The binder, a nanobody, covered a surface formed by a helix and the neighboring strand and loops of a tropomodulin-2-like protein from Anneissia japonica. The helix offered mostly nonpolar side chains, while the strand and loops offered backbone groups for hydrogen bonding. All structures and binding effects described here were computed, not measured.

Target: MEPENNLDVDKALKQVQENDPELTSLNMNNIKNIPIPTLISLSEALHKNTHLKTLSMASTDLTDRIAKALGEAIEANTALTCLNLESNFITGTGIQAIMKALLNNETLSELRIANQ

Starting nanobody: QVQLVETGGGLVQAGGSLRLSCATSGFDISIWFAGWYRQAPGKERELVASILSDGTINYADSVKGRFTISRDNAKNTISLEMNSLKPDDTAVYYCNIWPRRGVLYRNWGQGTQVTVSS

Predicted complex (target, then binder):
Amino acid sequence: MEPENNLDVDKALKQVQENDPELTSLNMNNIKNIPIPTLISLSEALHKNTHLKTLSMASTDLTDRIAKALGEAIEANTALTCLNLESNFITGTGIQAIMKALLNNETLSELRIANQ
Amino acid sequence: QVQLVETGGGLVQAGGSLRLSCATSGFDISIWFAGWYRQAPGKERELVASILSDGTINYADSVKGRFTISRDNAKNTISLEMNSLKPDDTAVYYCNIWPRRGVLYRNWGQGTQVTVSS
């Protein structure tokens, strides 16, 4: 039985979009049914966010579409150091997008992307 | 502590073949993503082939059908077989590995030069 995550996703998205210096770690693990536009907006917000160090999205039913958006964000982002994408539905195409983005990122230090 | 040594480059005529090898140490590559990259003078480094821990393989469109990546987990080596080489394949070729879980490795080896003459 997976632990319940009561995070207010819309509030968290707004914090990331506004570059809130208080939000340095965001745990979205186990949250299902997040609307695709919300996940895309979160990925886009990471492009310019300078405070979020840790983002966990394990078991959130992510697919290649979101992995590609996250790859684009990782390529530009210089704050995020730990990214957890374990236990999702990311295929080789999405994983390759992340690997390509890592070629241009110098700040991400930990990646978890197993169990897809 | 991870070390990457690329070998097998050289000068070949267009249409020729080369086999590159990447010796890795310090990590068990059976649990890592591995890739071959190349960088031509004045251009950005690009990913040309990758092999994932589950055996999934991807190629850049420019090399698809001509290059083959493979991995020997017992010897901790990653290979790139390059056939039907073109002058546009001229570059320094690098291997690198990426974890599926844990600390990212960002050190590049010296690479191996591939030069394809017309």

Numbering runs sequentially along each chain, without an antibody scheme. Initially, the binder's Phe33, Leu52 and Trp98 covered a patch including the target's Ile95, Met99 and Leu102, and its framework met the target's Gln96 and Leu103. CDR3 formed backbone hydrogen bonds with the target's Ser109, Leu111 and Ile113. This nanobody served as the initial working design, and all mutations below are in the binder.

The variant R100N/R101K/G102A/L104F had lower predicted affinity. The original CDR3 residues had supplied those backbone bonds, a salt bridge to the target's Glu86 and nonpolar contact around its Leu102. The variant could not be placed reliably, so the responsible mutation remained unknown.

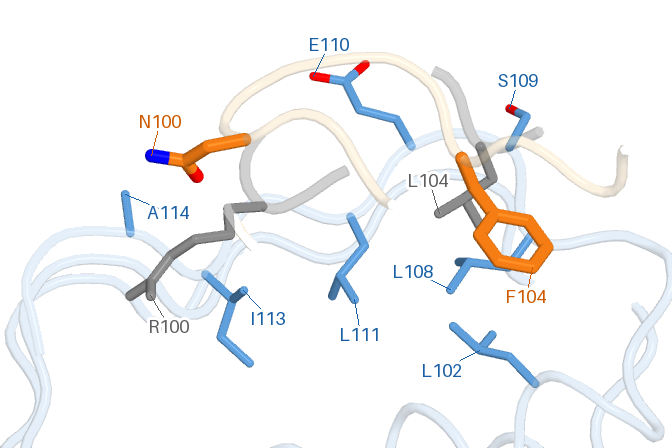
L104F and R100N are shown near target Leu102, Leu111 and Ile113, with old side chains gray, new ones orange and target residues blue. Throughout, dashed lines are the polar contacts of just the one model drawn; a bond that most other predictions lack is treated as absent in the text.

With L52V/R106L, predicted affinity was much lower. The binder's Leu52 had rested against the target's Ile95, while its Arg106 had hydrogen-bonded to the target's Asn105 and the backbone of Leu108. Valine has less reach and a leucine side chain cannot donate hydrogen bonds, so either could have mattered, although no dependable pose emerged.

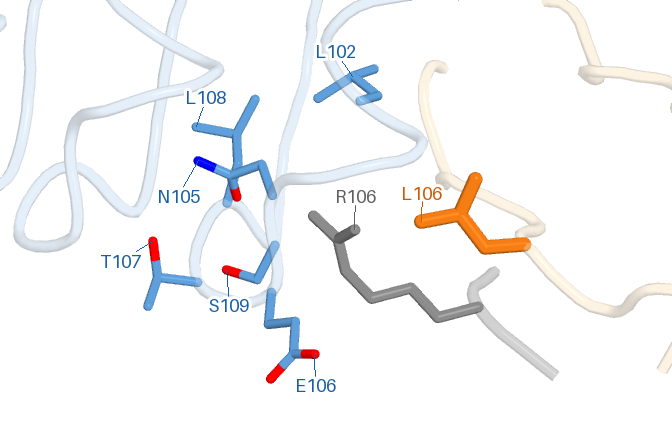
R106L is shown beside target Asn105, Glu106 and Leu108.

R100L/R101F/G102F/L104F lowered predicted affinity. It removed the charge that had paired with the target's Glu86 and put three aromatic rings into a loop lying close against the target's strand. Crowding was a possible cause, but the binding geometry was uncertain.

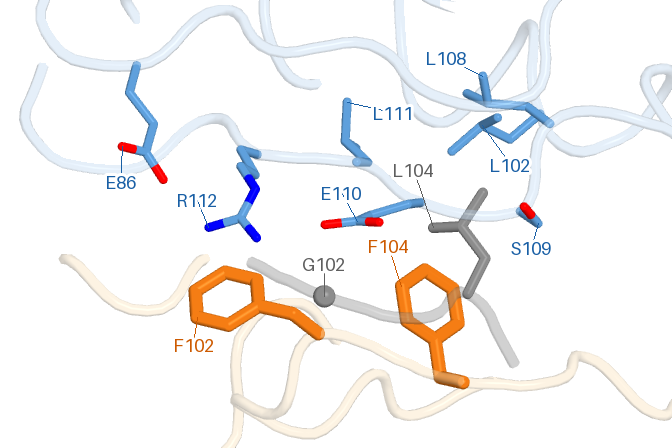
L104F and G102F, laid onto the earlier design's pose, are shown near target Leu102, Leu111 and Arg112.

Predicted affinity was essentially unchanged by R100E/R101D. The binder's position 100 lost its backbone bond to the target's Ile113, and Asp101 faced the like-charged Glu86 that arginine had attracted. However, Asp101 also lay against the target's Arg112 and hydrogen-bonded to the backbone of Ile113 and Ala114, while the binder's Trp32 reached the target's Ile95. Gains and losses apparently balanced, and the working design stayed as it was.

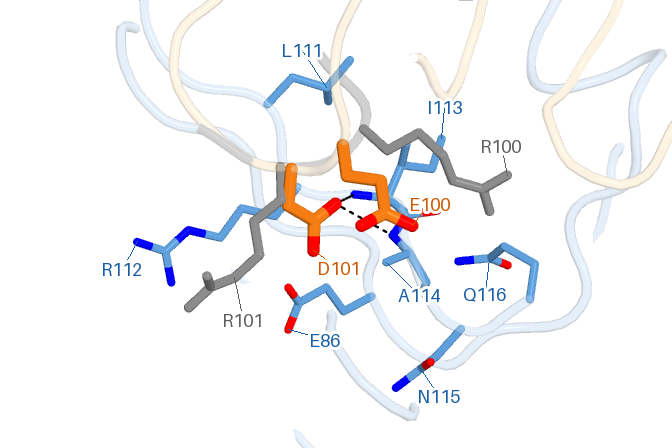
R101D and R100E are shown near target Glu86, Arg112, Ile113 and Ala114.

For S50L/L104I, predicted affinity was much higher. The binder's Ser50 had only grazed the helix, whereas leucine settled against the target's Ile95, which the binder's Phe33 no longer contacted. Ile104 kept leucine's contacts and added the target's Glu110, and the binder's Asp54 gained a hydrogen bond to the target's Asn115 backbone. Better burial of the helix and isoleucine's preference for extended backbone could both have helped. This variant became the working design.

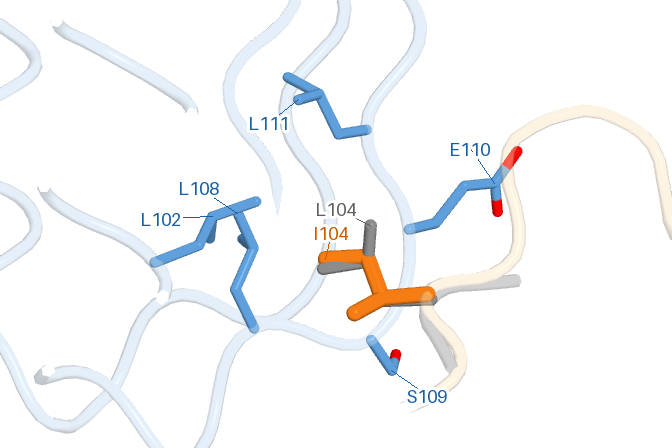
L104I is shown among target Leu102, Leu108, Ser109, Glu110 and Leu111.

D54G/N58F/V103A/R106K gave much lower predicted affinity, with no reliable placement. Glycine removed the side chain that had bonded to the target's Asn115, and phenylalanine added bulk beside its Gly92. Lysine kept the charge of the binder's Arg106 but lacked the branched guanidinium group, which may have been needed to bridge the target's Asn105 and Leu108.

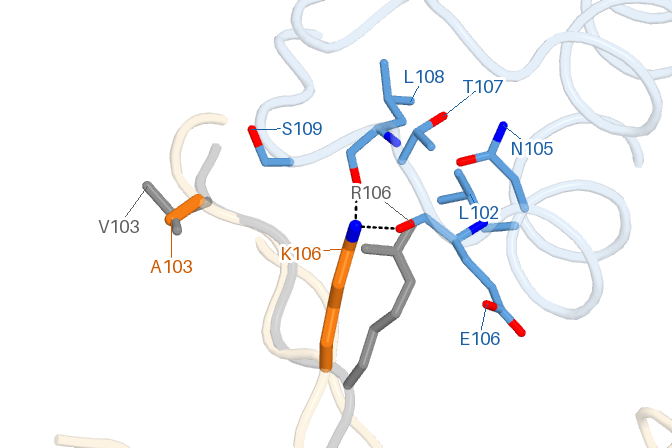
R106K and V103A are shown near target Asn105, Glu106, Leu108 and Ser109.

After V103R/I104M, predicted affinity was much lower. The binder's Arg103 bonded through its backbone to the target's Ser109, but Met104 kept only a marginal contact with the target's Leu102, where isoleucine had been well enclosed. The binder shifted and lost hydrogen bonds to the target's Asn105, Leu111 and Asn115, suggesting that these CDR3 positions helped align the whole interface.

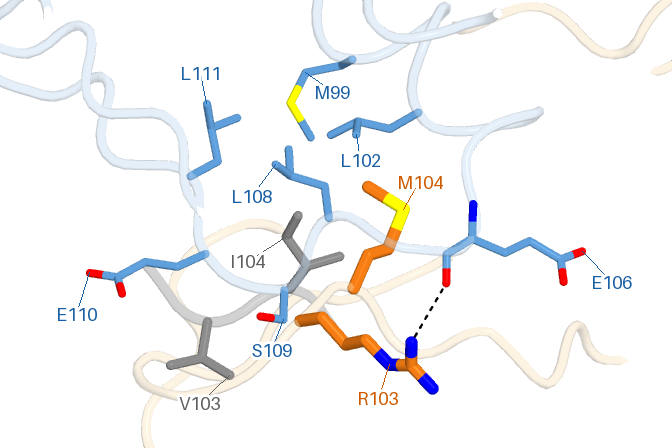
I104M and V103R are shown near target Leu102, Ser109 and Leu111.

L50I/N58V left predicted affinity about the same. The binder's position 50 exchanged contact with the target's Ile95 for Met99, while Val58 kept asparagine's contact with the target's Gly92 and added Ile95. Coverage of the helix seemed merely redistributed, and the pair was not carried forward.

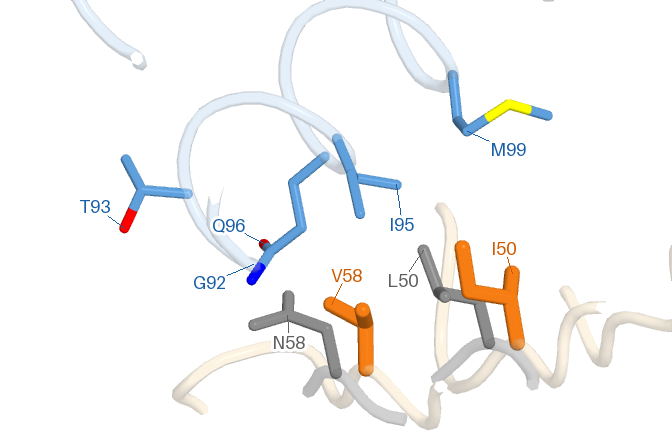
N58V and L50I are shown against target Gly92, Ile95 and Met99.

Predicted affinity was much lower for F33Y/L50Y/L52F/Y59W. Each mutation enlarged a binder side chain near the target's Ile95, Gln96 or Met99. Rings in place of both leucines may have overfilled the space against the helix, but the complex was too uncertain to show this.

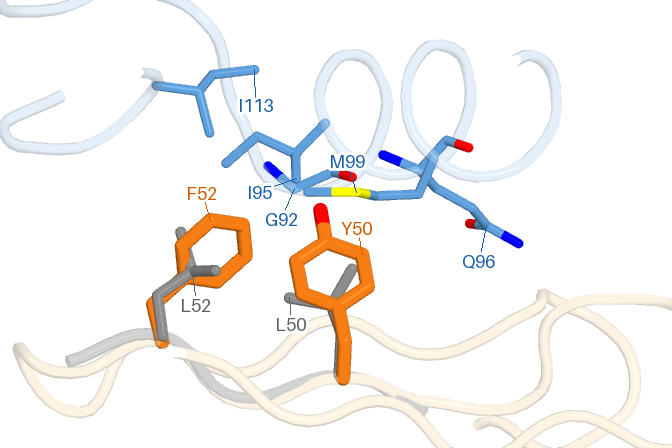
L52F and L50Y, laid onto the earlier design's pose, are shown near target Ile95, Gln96 and Met99.

F33Y/N58G/Y59F/G102P brought higher predicted affinity. The binder's Pro102 preserved glycine's backbone bond to the target's Leu111 and added contact with Glu110 and Arg112; its ring may also have stiffened the loop. The binder's Tyr33 stayed against the target's Met99, now joined by Leu50. Gly58 made little contact, but the backbones of the binder's Phe59 and Leu47 now hydrogen-bonded to the target's Gln96, perhaps through a closer approach. The binder's Asp54 also reached the target's Gln116 backbone. No single mutation could be credited, and all four entered the working design.

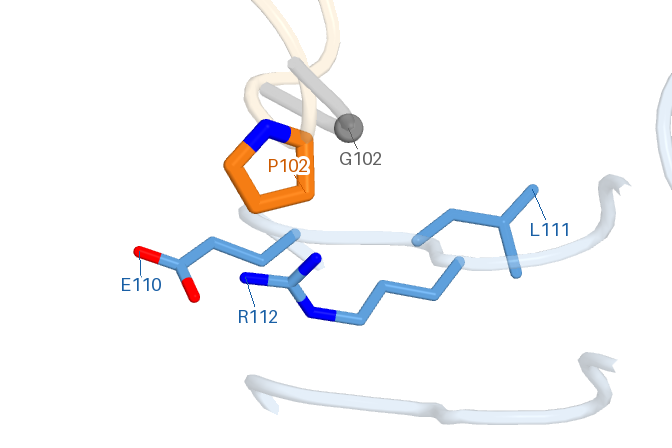
G102P is shown beside target Glu110, Leu111 and Arg112.

The pair D54E/P102L had much lower predicted affinity. Glutamate kept the charge of the binder's Asp54 but lost its bonds to the target's Asn115 and Gln116, suggesting that length mattered. Leucine only skimmed the strand where proline had fitted, and both the backbone bond to the target's Leu111 and the salt bridge to its Glu86 disappeared.

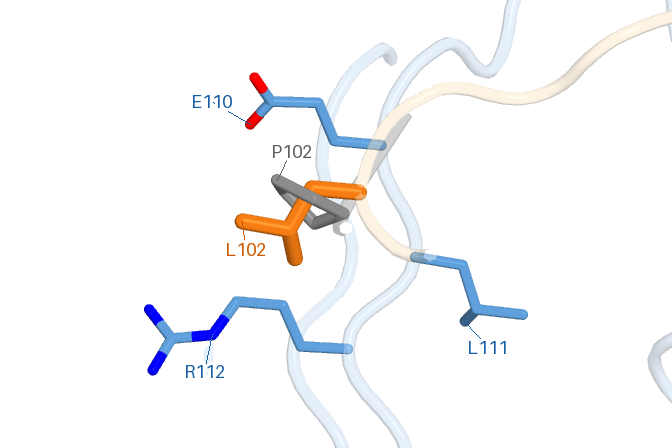
P102L is shown beside target Glu110, Leu111 and Arg112.

With W32M/Y33M/D54L/G58Q, predicted affinity was much lower. The binder's Met33 still met the target's Met99, but Met32 lost tryptophan's contact with the target's Leu111, and Leu54 could not replace aspartate's hydrogen bonds. The binder's Gln58 contacted the target's Gly92, Thr93 and Gln96, yet its Leu47 lost its hold on Gln96 and Met99. Filling the space left by glycine may have pushed the framework away.

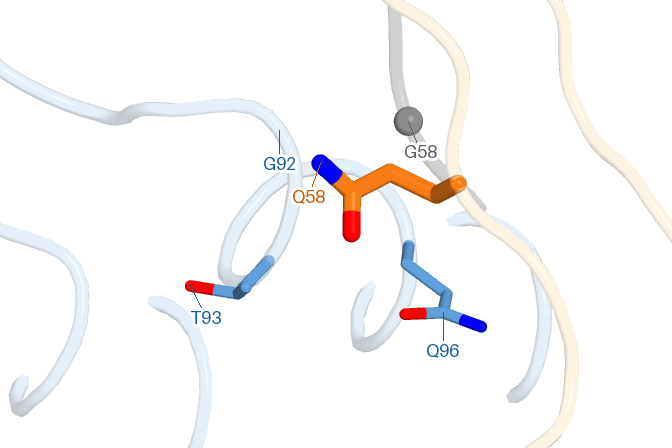
G58Q is shown against target Gly92, Thr93 and Gln96.

Y33F/T56L resulted in lower predicted affinity. The binder's Phe33 retained contact with the target's Met99, and Leu56 lay more fully than threonine against the target's Thr91, Gly92, Ile95 and Gln116. The binder's Asp54, however, lost its bond to Gln116. The added contact may have cost a polar interaction, though removal of the tyrosine hydroxyl could also have contributed.

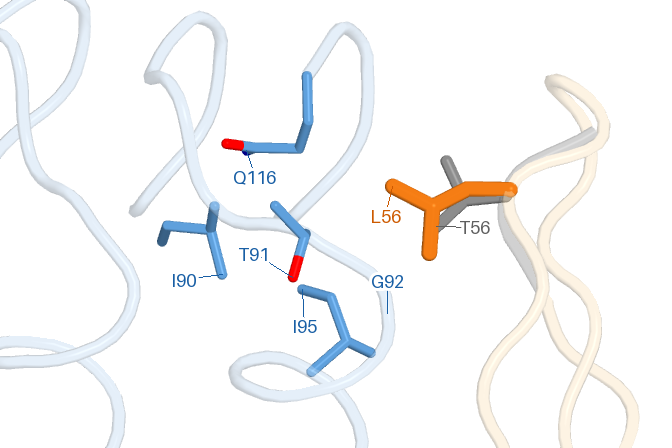
T56L is shown near target Thr91, Gly92, Ile95 and Gln116.

Predicted affinity was much lower with D54L/T56S/G58F/F59L. The binder's positions 54, 56 and 59 made no stable contact, and Phe58 only brushed the helix. Hydrogen bonds to the target's Gln96, Asn115 and Gln116 vanished along with the Glu86 salt bridge, losses that apparently outweighed a new contact between the binder's Tyr33 and the target's Ile113.

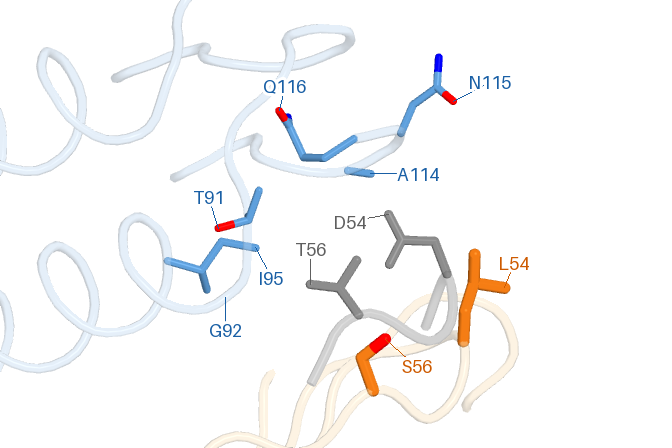
D54L and T56S are shown near target Thr91, Gly92, Asn115 and Gln116.

F59P/R101S had lower predicted affinity. The binder's Pro59 kept the backbone bond to the target's Gln96, but its Leu47 lost its own bond there and its contact with the target's Met99. Ser101 gave up the salt bridge to the target's Glu86 without the compensating contacts that aspartate had found. The binder's Trp32 reached the target's Ile113, seemingly too small a gain to offset these losses.

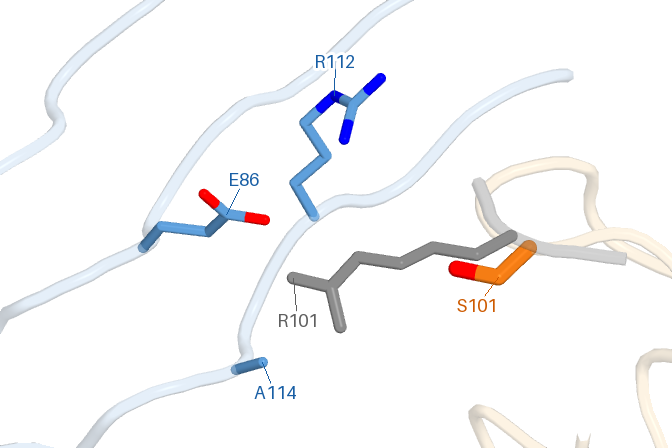
R101S is shown near target Glu86, Arg112 and Ala114.

For L52E/F59L, predicted affinity was much lower, and no trustworthy pose was obtained. Glutamate put a charge where the binder's Leu52 had covered the target's nonpolar Ile95, a likely burial penalty. Replacing the binder's Phe59 may also have disturbed the backbone that had bonded to the target's Gln96.

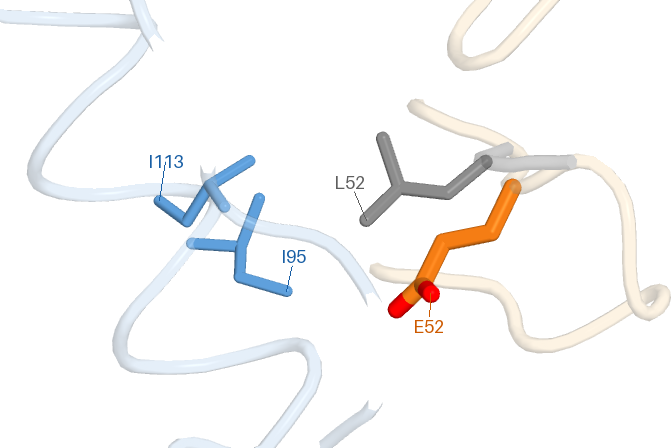
L52E, laid onto the earlier design's pose, is shown near target Ile95 and Ile113.

The best design overall carried F33Y/S50L/N58G/Y59F/G102P/L104I. Its predicted affinity was much higher than that of the starting nanobody, and its interface was modelled with confidence.

Final nanobody: QVQLVETGGGLVQAGGSLRLSCATSGFDISIWYAGWYRQAPGKERELVALILSDGTIGFADSVKGRFTISRDNAKNTISLEMNSLKPDDTAVYYCNIWPRRPVIYRNWGQGTQVTVSS

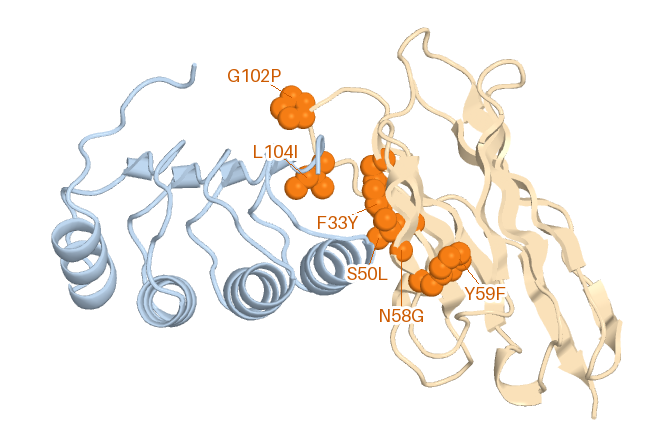
The whole final complex is shown with the target pale blue, the binder pale orange and side chains that differ from the start as orange spheres.

Against this target, the predictions favored nonpolar cover of the helix surrounded by well-placed hydrogen bonds, although grouped mutations left individual preferences tentative. The target's Ile95 and Met99 suited medium aliphatic side chains at binder positions 50 and 52, flanked by Tyr33 and Trp98, while the binder's Tyr37 and Trp108 covered the target's Leu103. Glycine at binder position 58 and phenylalanine at 59 accompanied backbone bonding to the target's Gln96. Along the target's strand, the favored binder residues were Pro102 and Ile104, which combined side-chain contact with backbone bonds to the target's Leu111 and Ser109. At the edges, the binder's Asp54 engaged the target's Asn115 and Gln116, and its Arg106 engaged Asn105 and Leu108. The binder's Arg101 paired with the target's Glu86, though aspartate was tolerated alongside R100E.

The predictions argued against rings at binder positions 50 and 52, a charge at 52, large residues at 58 and 102, and phenylalanine or methionine at 104. Every variant that replaced the binder's Leu52, Asp54 or Arg106 had much lower predicted affinity, even when the substitute was chemically similar.